# A minibinder on the sheet of a bacterial SCP2 domain

The starting design is an 80-residue minibinder that lays its fourth strand alongside an exposed strand of its target, a bacterial SCP2 domain-containing protein. All structures and outcomes here are computed predictions, with no experiment behind them.

Target sequence: MERFRKYLGMDINLENVSNQQRLEAFGIACRYAPDPPEDFDEFEFGTDFAGQDNIVITVTVELGKIKKIMFGVADAEDPDIIRSLTGPQLNAFLSKKGDQLVGFFDYITG

Starting design: MSPEEFLELAVPLAERVVQRVFERTFGEPPSPPDLELDAKQRDNRILIEVYYGDFEFELFIRREGDGLRVKVRIEEDEDE

In silico complex, binder last:
């Protein structure tokens, strides 16, 4: 998580979050991207195009600035419920995908 | 829809969602006196934060077509 603190307070590039072809290069799917976002809003991304890793990334914004980044897992019975990853689960995910995620966040904030 | 109409539709939905999420998480329905709530509303968004023990439940409600969508984020406080 420390690697991602630098994105807090940055603007989201609304053109880039809608570029699905470029996001696929990072292994990311945009599930929800308000344009423009409300005064408080969220962006939602999936990390599994084939339905295997159920990791969801939520990016909360306030007044156009990133305020919170959460990695979670959608509930098996209700995909609208997202539970944050625990320390070991988060560490395993970031060990596998951390470099791609930095590239992704650099792109959506660039 | 007016902000009052949005809220009138959103409240019963939020109550049902909170009940279901608590049952799935704790195995029992919520006890309202034990819950701490904070809410923000805008024209098309409602955020309800529910605090219970070490948990924070964030109900993000938005307009979607002719209806409403509720997303729930569940976070457990972990000291780091």

Binder Val72 and Ile74 form backbone hydrogen bonds along the target's Asp80 to Ser84 stretch. The binder's first helix meets target Ile81 and an acidic loop beside it, while its first three strands gather around target Phe40. Each trial is compared with the parent sequence, the best design up to that point.

## Strand 4 and the neighbouring sheet

Does R73N/I74V weaken the binder's hold on the target?

No, the predicted hold becomes firmer, and both changes are carried forward. On strand 4, Asn73 replaces arginine's salt bridge to target Glu42 with a hydrogen bond and loses target Thr58 and Thr60. Val74 keeps the backbone pairing but no longer reaches target Ile81. Binder Lys71 picks up target Thr58 and Ile82, so the smaller side chains may give it room.

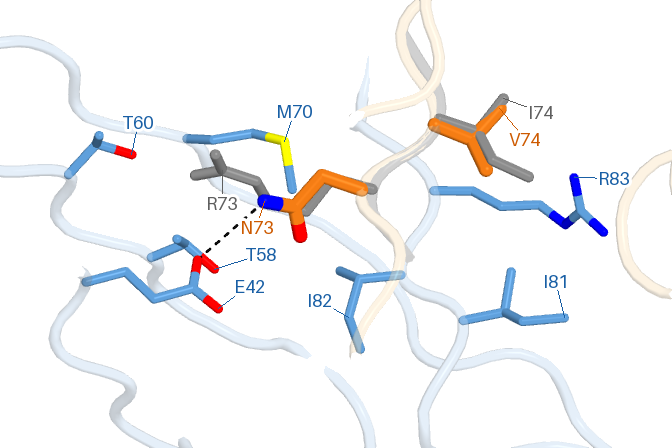
R73N/I74V near target Glu42, Met70 and Ile81, with old side chains gray, new ones orange and target residues blue. Here and below, any dashes link polar atoms that lie close in one sampled model; a bond that most other predictions lack is treated as absent in the text.

Is R42K/R69Y at least as good as the parent sequence?

Yes, it is predicted to match it, and the parent stays. Lys42, on strand 1, preserves the salt bridge to target Asp39 and the contact with target Phe40, as suits another long, positive side chain. Tyr69, on strand 4, exchanges a salt bridge to target Asp80 for a hydrogen bond to target Glu44.

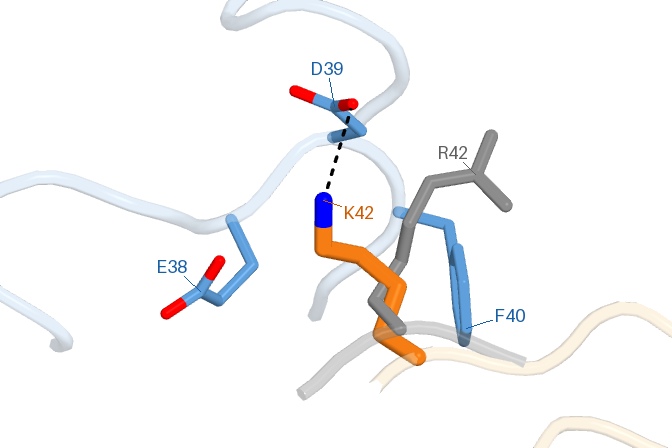
R42K beside target Glu38, Asp39 and Phe40.

Would E58H/E78M bind less well than the parent sequence?

No, it should bind about as well in the model, and it is not kept. His58, on strand 3, gives up the salt bridge to target Lys68, while Met78 in the tail rests against target Thr86 as glutamate does. That salt bridge appears dispensable here.

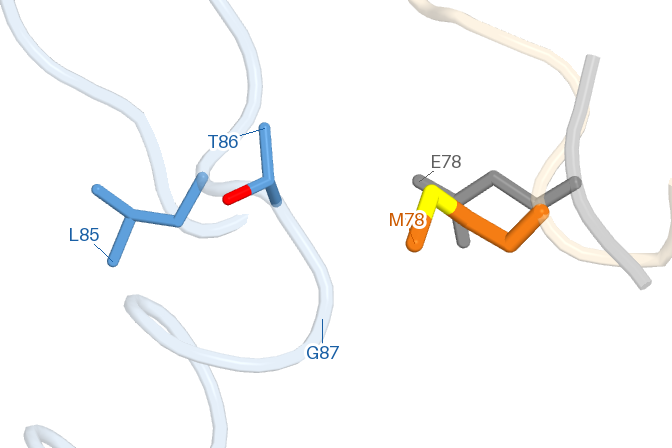
E78M near target Leu85, Thr86 and Gly87.

If we introduce R45S/E75F, should we expect the binder to improve?

Yes, improvement is expected, and this becomes the parent sequence. Ser45, on strand 2, loses arginine's bonds to target Tyr32 and Asp41 but hydrogen-bonds to the backbone of target Phe40, while binder Arg62 takes over the bond to Tyr32. Phe75, on strand 4, drops a salt bridge to target Lys68 and lies against that lysine and target Met70 and Ser84. Methionine and the lysine's carbon chain plausibly suit an aromatic ring, though either change could supply the gain.

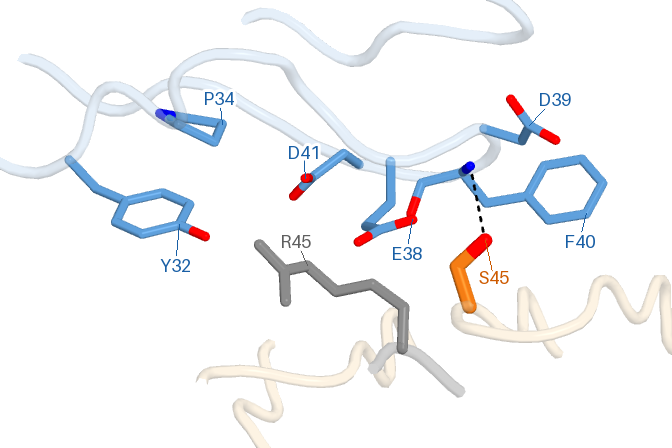
R45S among target Tyr32, Glu38, Phe40 and Asp41.

Will E76Q/D77Y let the binder engage the target more strongly?

No, predicted engagement is weaker, so the pair is dropped. Neither original residue, where strand 4 runs into the tail, has a lasting target contact. Gln76 adds a hydrogen bond through its backbone to target Ser84, and Tyr77 grazes target Lys68. Binder Arg24 loses target Ile81, but the contacts offer no clear explanation.

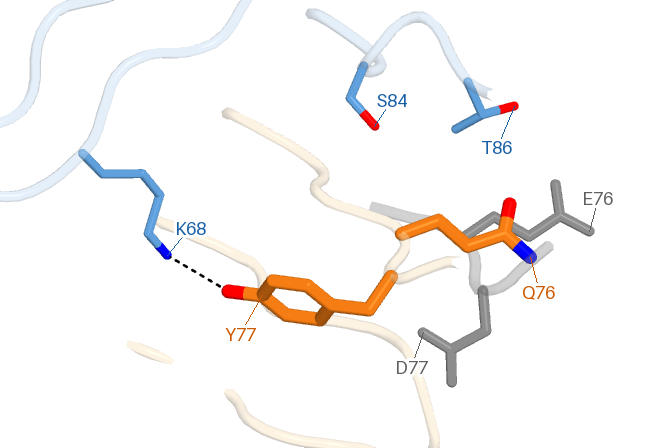
E76Q/D77Y near target Lys68, Ser84 and Thr86.

## Helix 1 and the face of the sheet

Does T25R/E58L/N73R loosen the hold on the target?

Yes, the predicted hold is reduced, and the parent stays. In helix 1, Thr25 hydrogen-bonds to target Arg83, whereas Arg25 brings a like charge close to it. Leu58 loses the salt bridge to target Lys68. Arg73 gains salt bridges to target Glu42 and Glu44, which apparently cannot offset the costs.

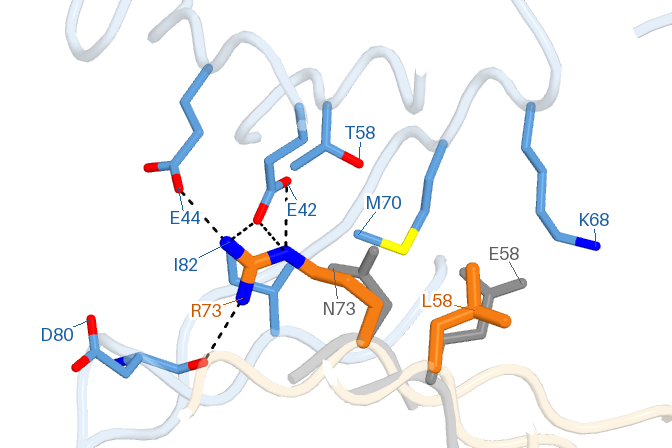
N73R and E58L near target Glu42, Glu44, Lys68 and Met70.

Does T25R/N73R clear the bar set by the parent sequence?

No, it is predicted to fall far short and is discarded. Arg73 reaches target Glu42, Thr58 and Thr60, but Arg25 finds no stable partner. With Glu58 intact this time, suspicion falls on the lost bond between binder Thr25 and target Arg83.

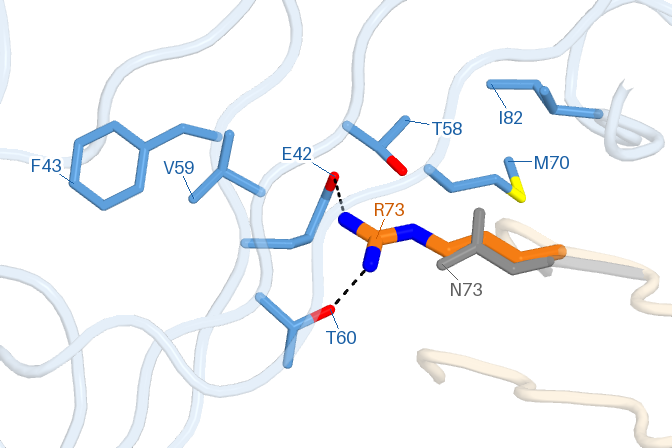
N73R near target Glu42, Thr58, Thr60 and Met70.

Would K40M/E58K/V72T bind less well than the parent sequence?

Yes, far less well by prediction, and it is rejected. The model cannot place this binder reliably, so its new contacts are unknown. Met40, on strand 1, cannot make lysine's salt bridge to target Glu62, and Lys58 reverses the charge facing target Lys68. Thr72 puts a hydroxyl where valine meets the nonpolar target Ile81. Any of these might contribute.

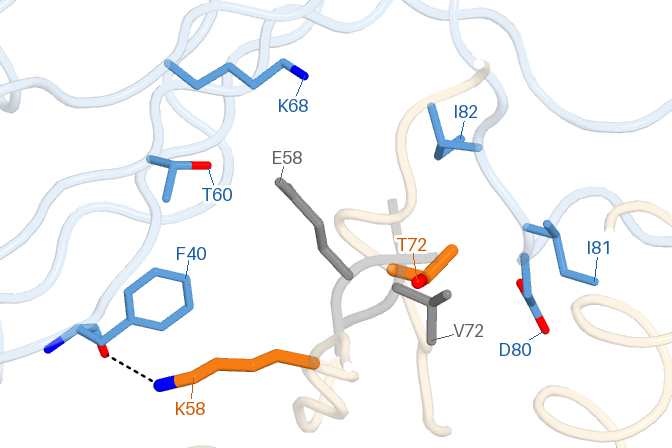
V72T and E58K with target Lys68, Asp80, Ile81 and Ile82.

Should we expect Q41N/R42V to improve the binder?

No, expect a large decline, which leaves the parent in place. On strand 1, Gln41 only brushes target Phe40, but Arg42 lies against it and forms a salt bridge to target Asp39. Neither replacement maintains a contact. Since lysine is tolerated at 42, valine probably lacks the reach and charge for this patch.

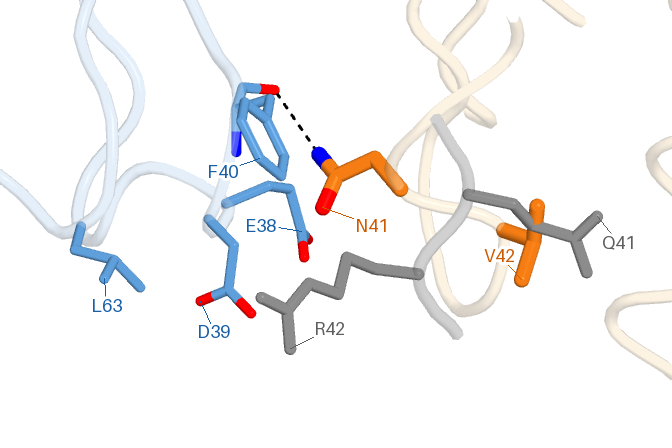
Q41N/R42V beside target Glu38, Asp39 and Phe40.

Will R62K/V70R make the binder engage more strongly?

No, less strongly in the model, and neither change is kept. Lys62, on strand 3, retains bonds to target Tyr32 and Asp41 but loses target Glu38. On strand 4, Arg70 turns a faint contact into salt bridges with target Asp78 and Asp80. Binder Ser45 meanwhile loses its bond to the backbone of target Phe40, so losses on that side may outweigh the new charge pairs.

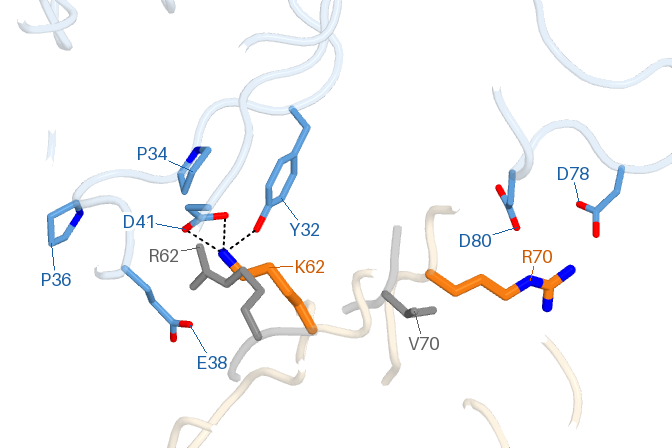
R62K/V70R with target Tyr32, Glu38, Asp41, Asp78 and Asp80.

Does R24M/E58D reduce the binder's grip?

No, the predicted grip is essentially unaffected, and the parent remains. Met24, in helix 1, gives up salt bridges to target Asp75 and Glu77 but stays against target Ile81 and removes a positive charge near target Arg83. These effects may cancel. Asp58 preserves the salt bridge to target Lys68.

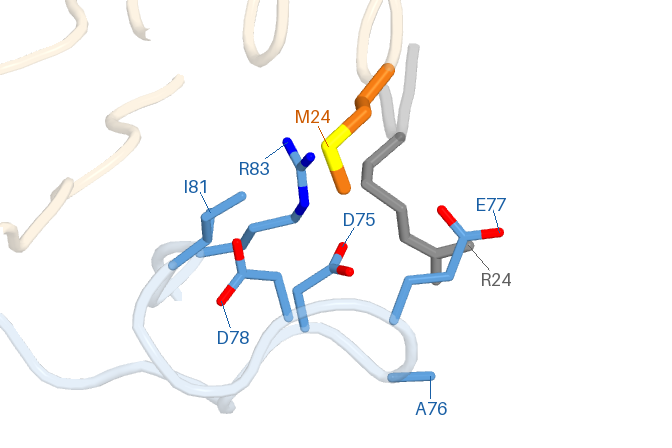
R24M near target Asp75, Glu77, Ile81 and Arg83.

## The tail, helix 1 and strand 2

Does N73R/E76Q/E80Q measure up to the parent sequence?

Yes, it is predicted to surpass it, and all three changes are carried forward. Arg73 keeps target Met70 and adds hydrogen bonds to target Thr58 and Thr60, while Gln76 skims target Ser84. The previously free end of the tail, now Gln80, settles against target Met1, Met70, Phe71 and Leu90 and bonds to the Phe71 backbone. Removing acids may help against this acidic target, though no change is tested alone. Arginine at 73 is evidently no obstacle in itself, which points further to T25R in the earlier declines.

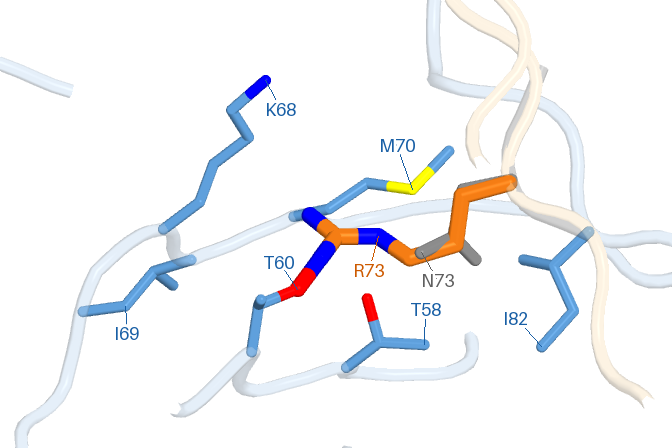
N73R near target Thr58, Thr60 and Met70.

Would T25R/I46A bind less well than the parent sequence?

Yes, predicted binding is far poorer, and the pair is dropped. Arg25 abandons target Arg83 for target Asp75 and Ile81. The binder shifts, breaking the links from its Arg20 to target Asp78 and its Val21 to target Ile81. Ala46, on strand 2, is as marginal a contact for target Phe40 as isoleucine, so any cost there may lie within the binder's fold.

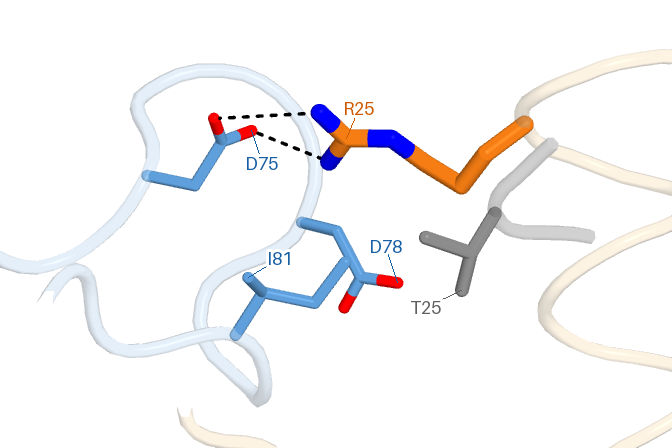
T25R near target Asp75, Asp78 and Ile81, with the old binder laid onto the new pose.

If we introduce I46A/D77Y, is improvement likely?

No, a large decline is expected, so the parent stands. Ala46 loses its slight contact with target Phe40, and Tyr77 only just reaches target Lys68. Binder Arg20 and Arg24 lose target Asp78 and Ile81, respectively. Such small local differences explain little, although Ile46 may support the fold that positions the helix.

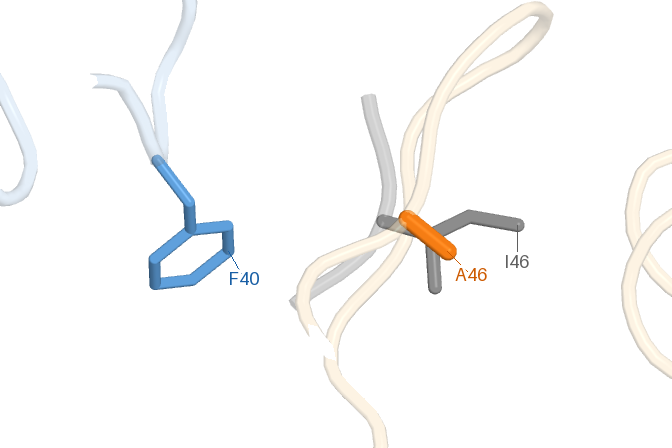
I46A beside target Phe40.

## The aromatic patch and the edges of the interface

Will R42E/I46M/V72D let the binder engage more strongly?

No, predicted engagement is far weaker, and the variant is set aside. Glu42 replaces a salt bridge with a negative charge beside target Glu38 and Asp39, a likely repulsion. Met46 remains a glancing contact for target Phe40. Asp72 keeps the backbone pairing but sets a charge against target Ile81, which probably suits valine better.

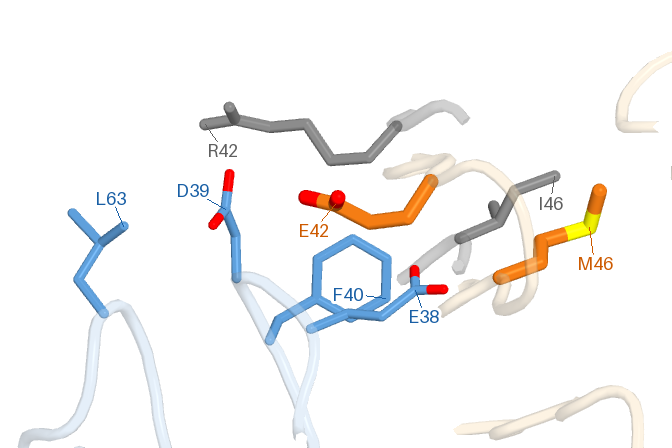
R42E/I46M near target Glu38, Asp39 and Phe40.

Does T25R/D77Y weaken the hold on the target?

Yes, the predicted hold is greatly reduced, and the parent is retained. Tyr77 now lies against target Met70 and Ser84, while Arg25 again leaves target Arg83 for target Asp75 and Ile81. The binder shifts, and its Arg20, Val21 and Arg24 each lose a contact. Arginine seems a poor substitute for the compact threonine, even when it finds a salt bridge.

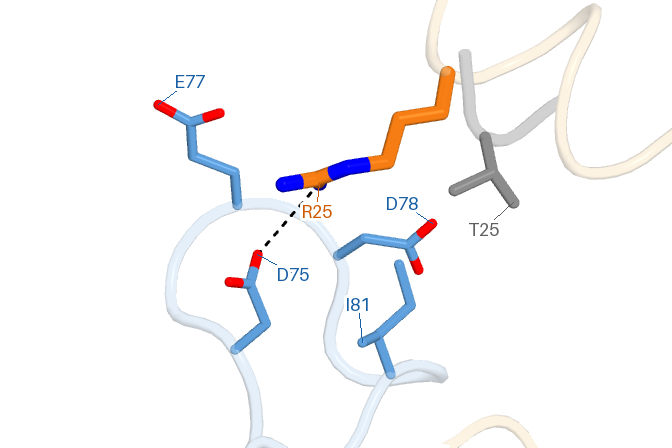
T25R near target Asp75, Glu77, Asp78 and Ile81, with the old binder laid onto the new pose.

Is S45K/R69M at least the equal of the parent sequence?

No, it is predicted to fall short and is not kept. Lys45 keeps the bond to the backbone of target Phe40 and pairs with target Asp41, but binder Arg62 loses its own salt bridge to that aspartate. Met69 forfeits arginine's contacts with target Tyr32, Glu42 and Glu44. One salt bridge thus seems merely to change hands while others disappear.

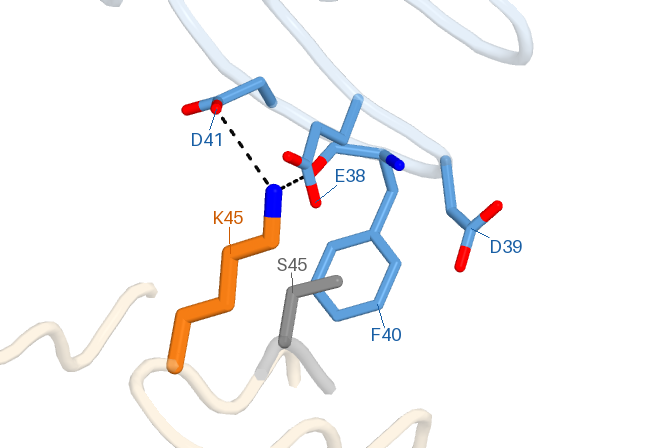
S45K beside target Glu38, Phe40 and Asp41.

Would E64Q/V70P bind less well than the parent sequence?

No, it is predicted to bind better, and both changes are kept. Gln64, on strand 3, gives up a hydrogen bond to target Tyr32, and Pro70 grazes target Asp80 as valine does. Binder Arg62 gains close contact with target Tyr32 and Asp41, but binder Lys40 loses target Phe40 and Glu62. The contacts do not settle the cause; less negative charge or a stiffer backbone might help.

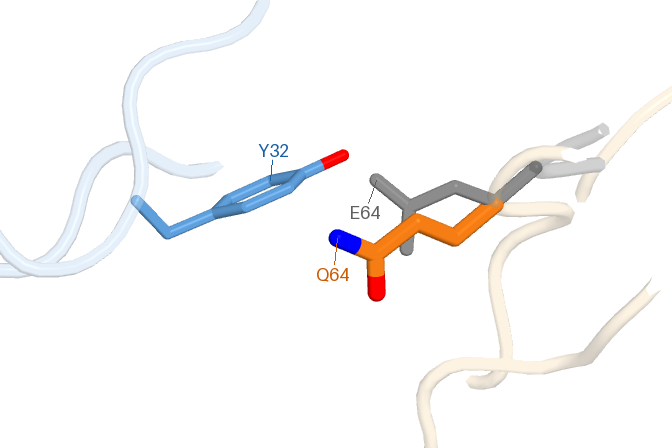
E64Q beside target Tyr32.

## What this target wants

The best design overall carries R45S/E64Q/V70P/I74V/E75F/E76Q/E80Q. It is predicted to be far better than the start, with a confidently modelled interface.

Final design: MSPEEFLELAVPLAERVVQRVFERTFGEPPSPPDLELDAKQRDNSILIEVYYGDFEFELFIRRQGDGLRPKVRVFQDEDQ

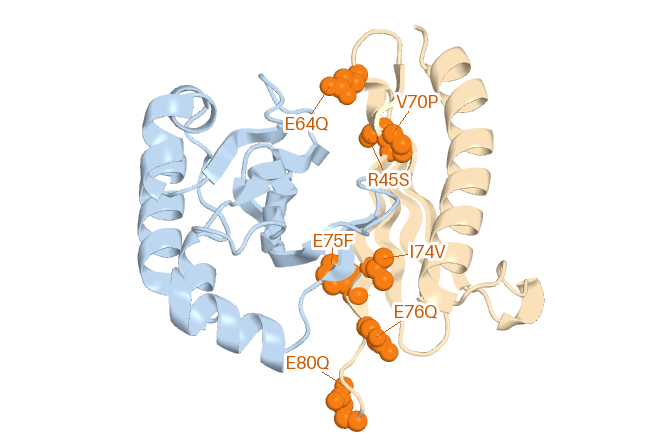
The final complex, with the target pale blue, the binder pale orange and side chains that differ from the start as orange spheres.

The predictions favor a strand paired with target Asp80 to Ser84, with valines at binder positions 72 and 74 and phenylalanine at 75 against target Met70. Binder Val21 covers target Ile81, and the small, polar Thr25 bonds to target Arg83. Around target Phe40, they favor binder Leu47 and Phe60, a long positive side chain at 42 and serine at 45. Binder Arg62, Arg69, Lys71 and Arg73 meet the acids on the target's sheet, and neutral glutamines at 64, 76 and 80 accompany the gains.

Because changes come in groups, individual effects remain inferences. Still, the predictions argue against arginine at binder position 25, a short or acidic residue at 42, a polar one at 72, replacing Ile46, and tyrosine at 77. Added salt bridges are no guarantee of better predicted binding, especially when existing contacts are lost along the way.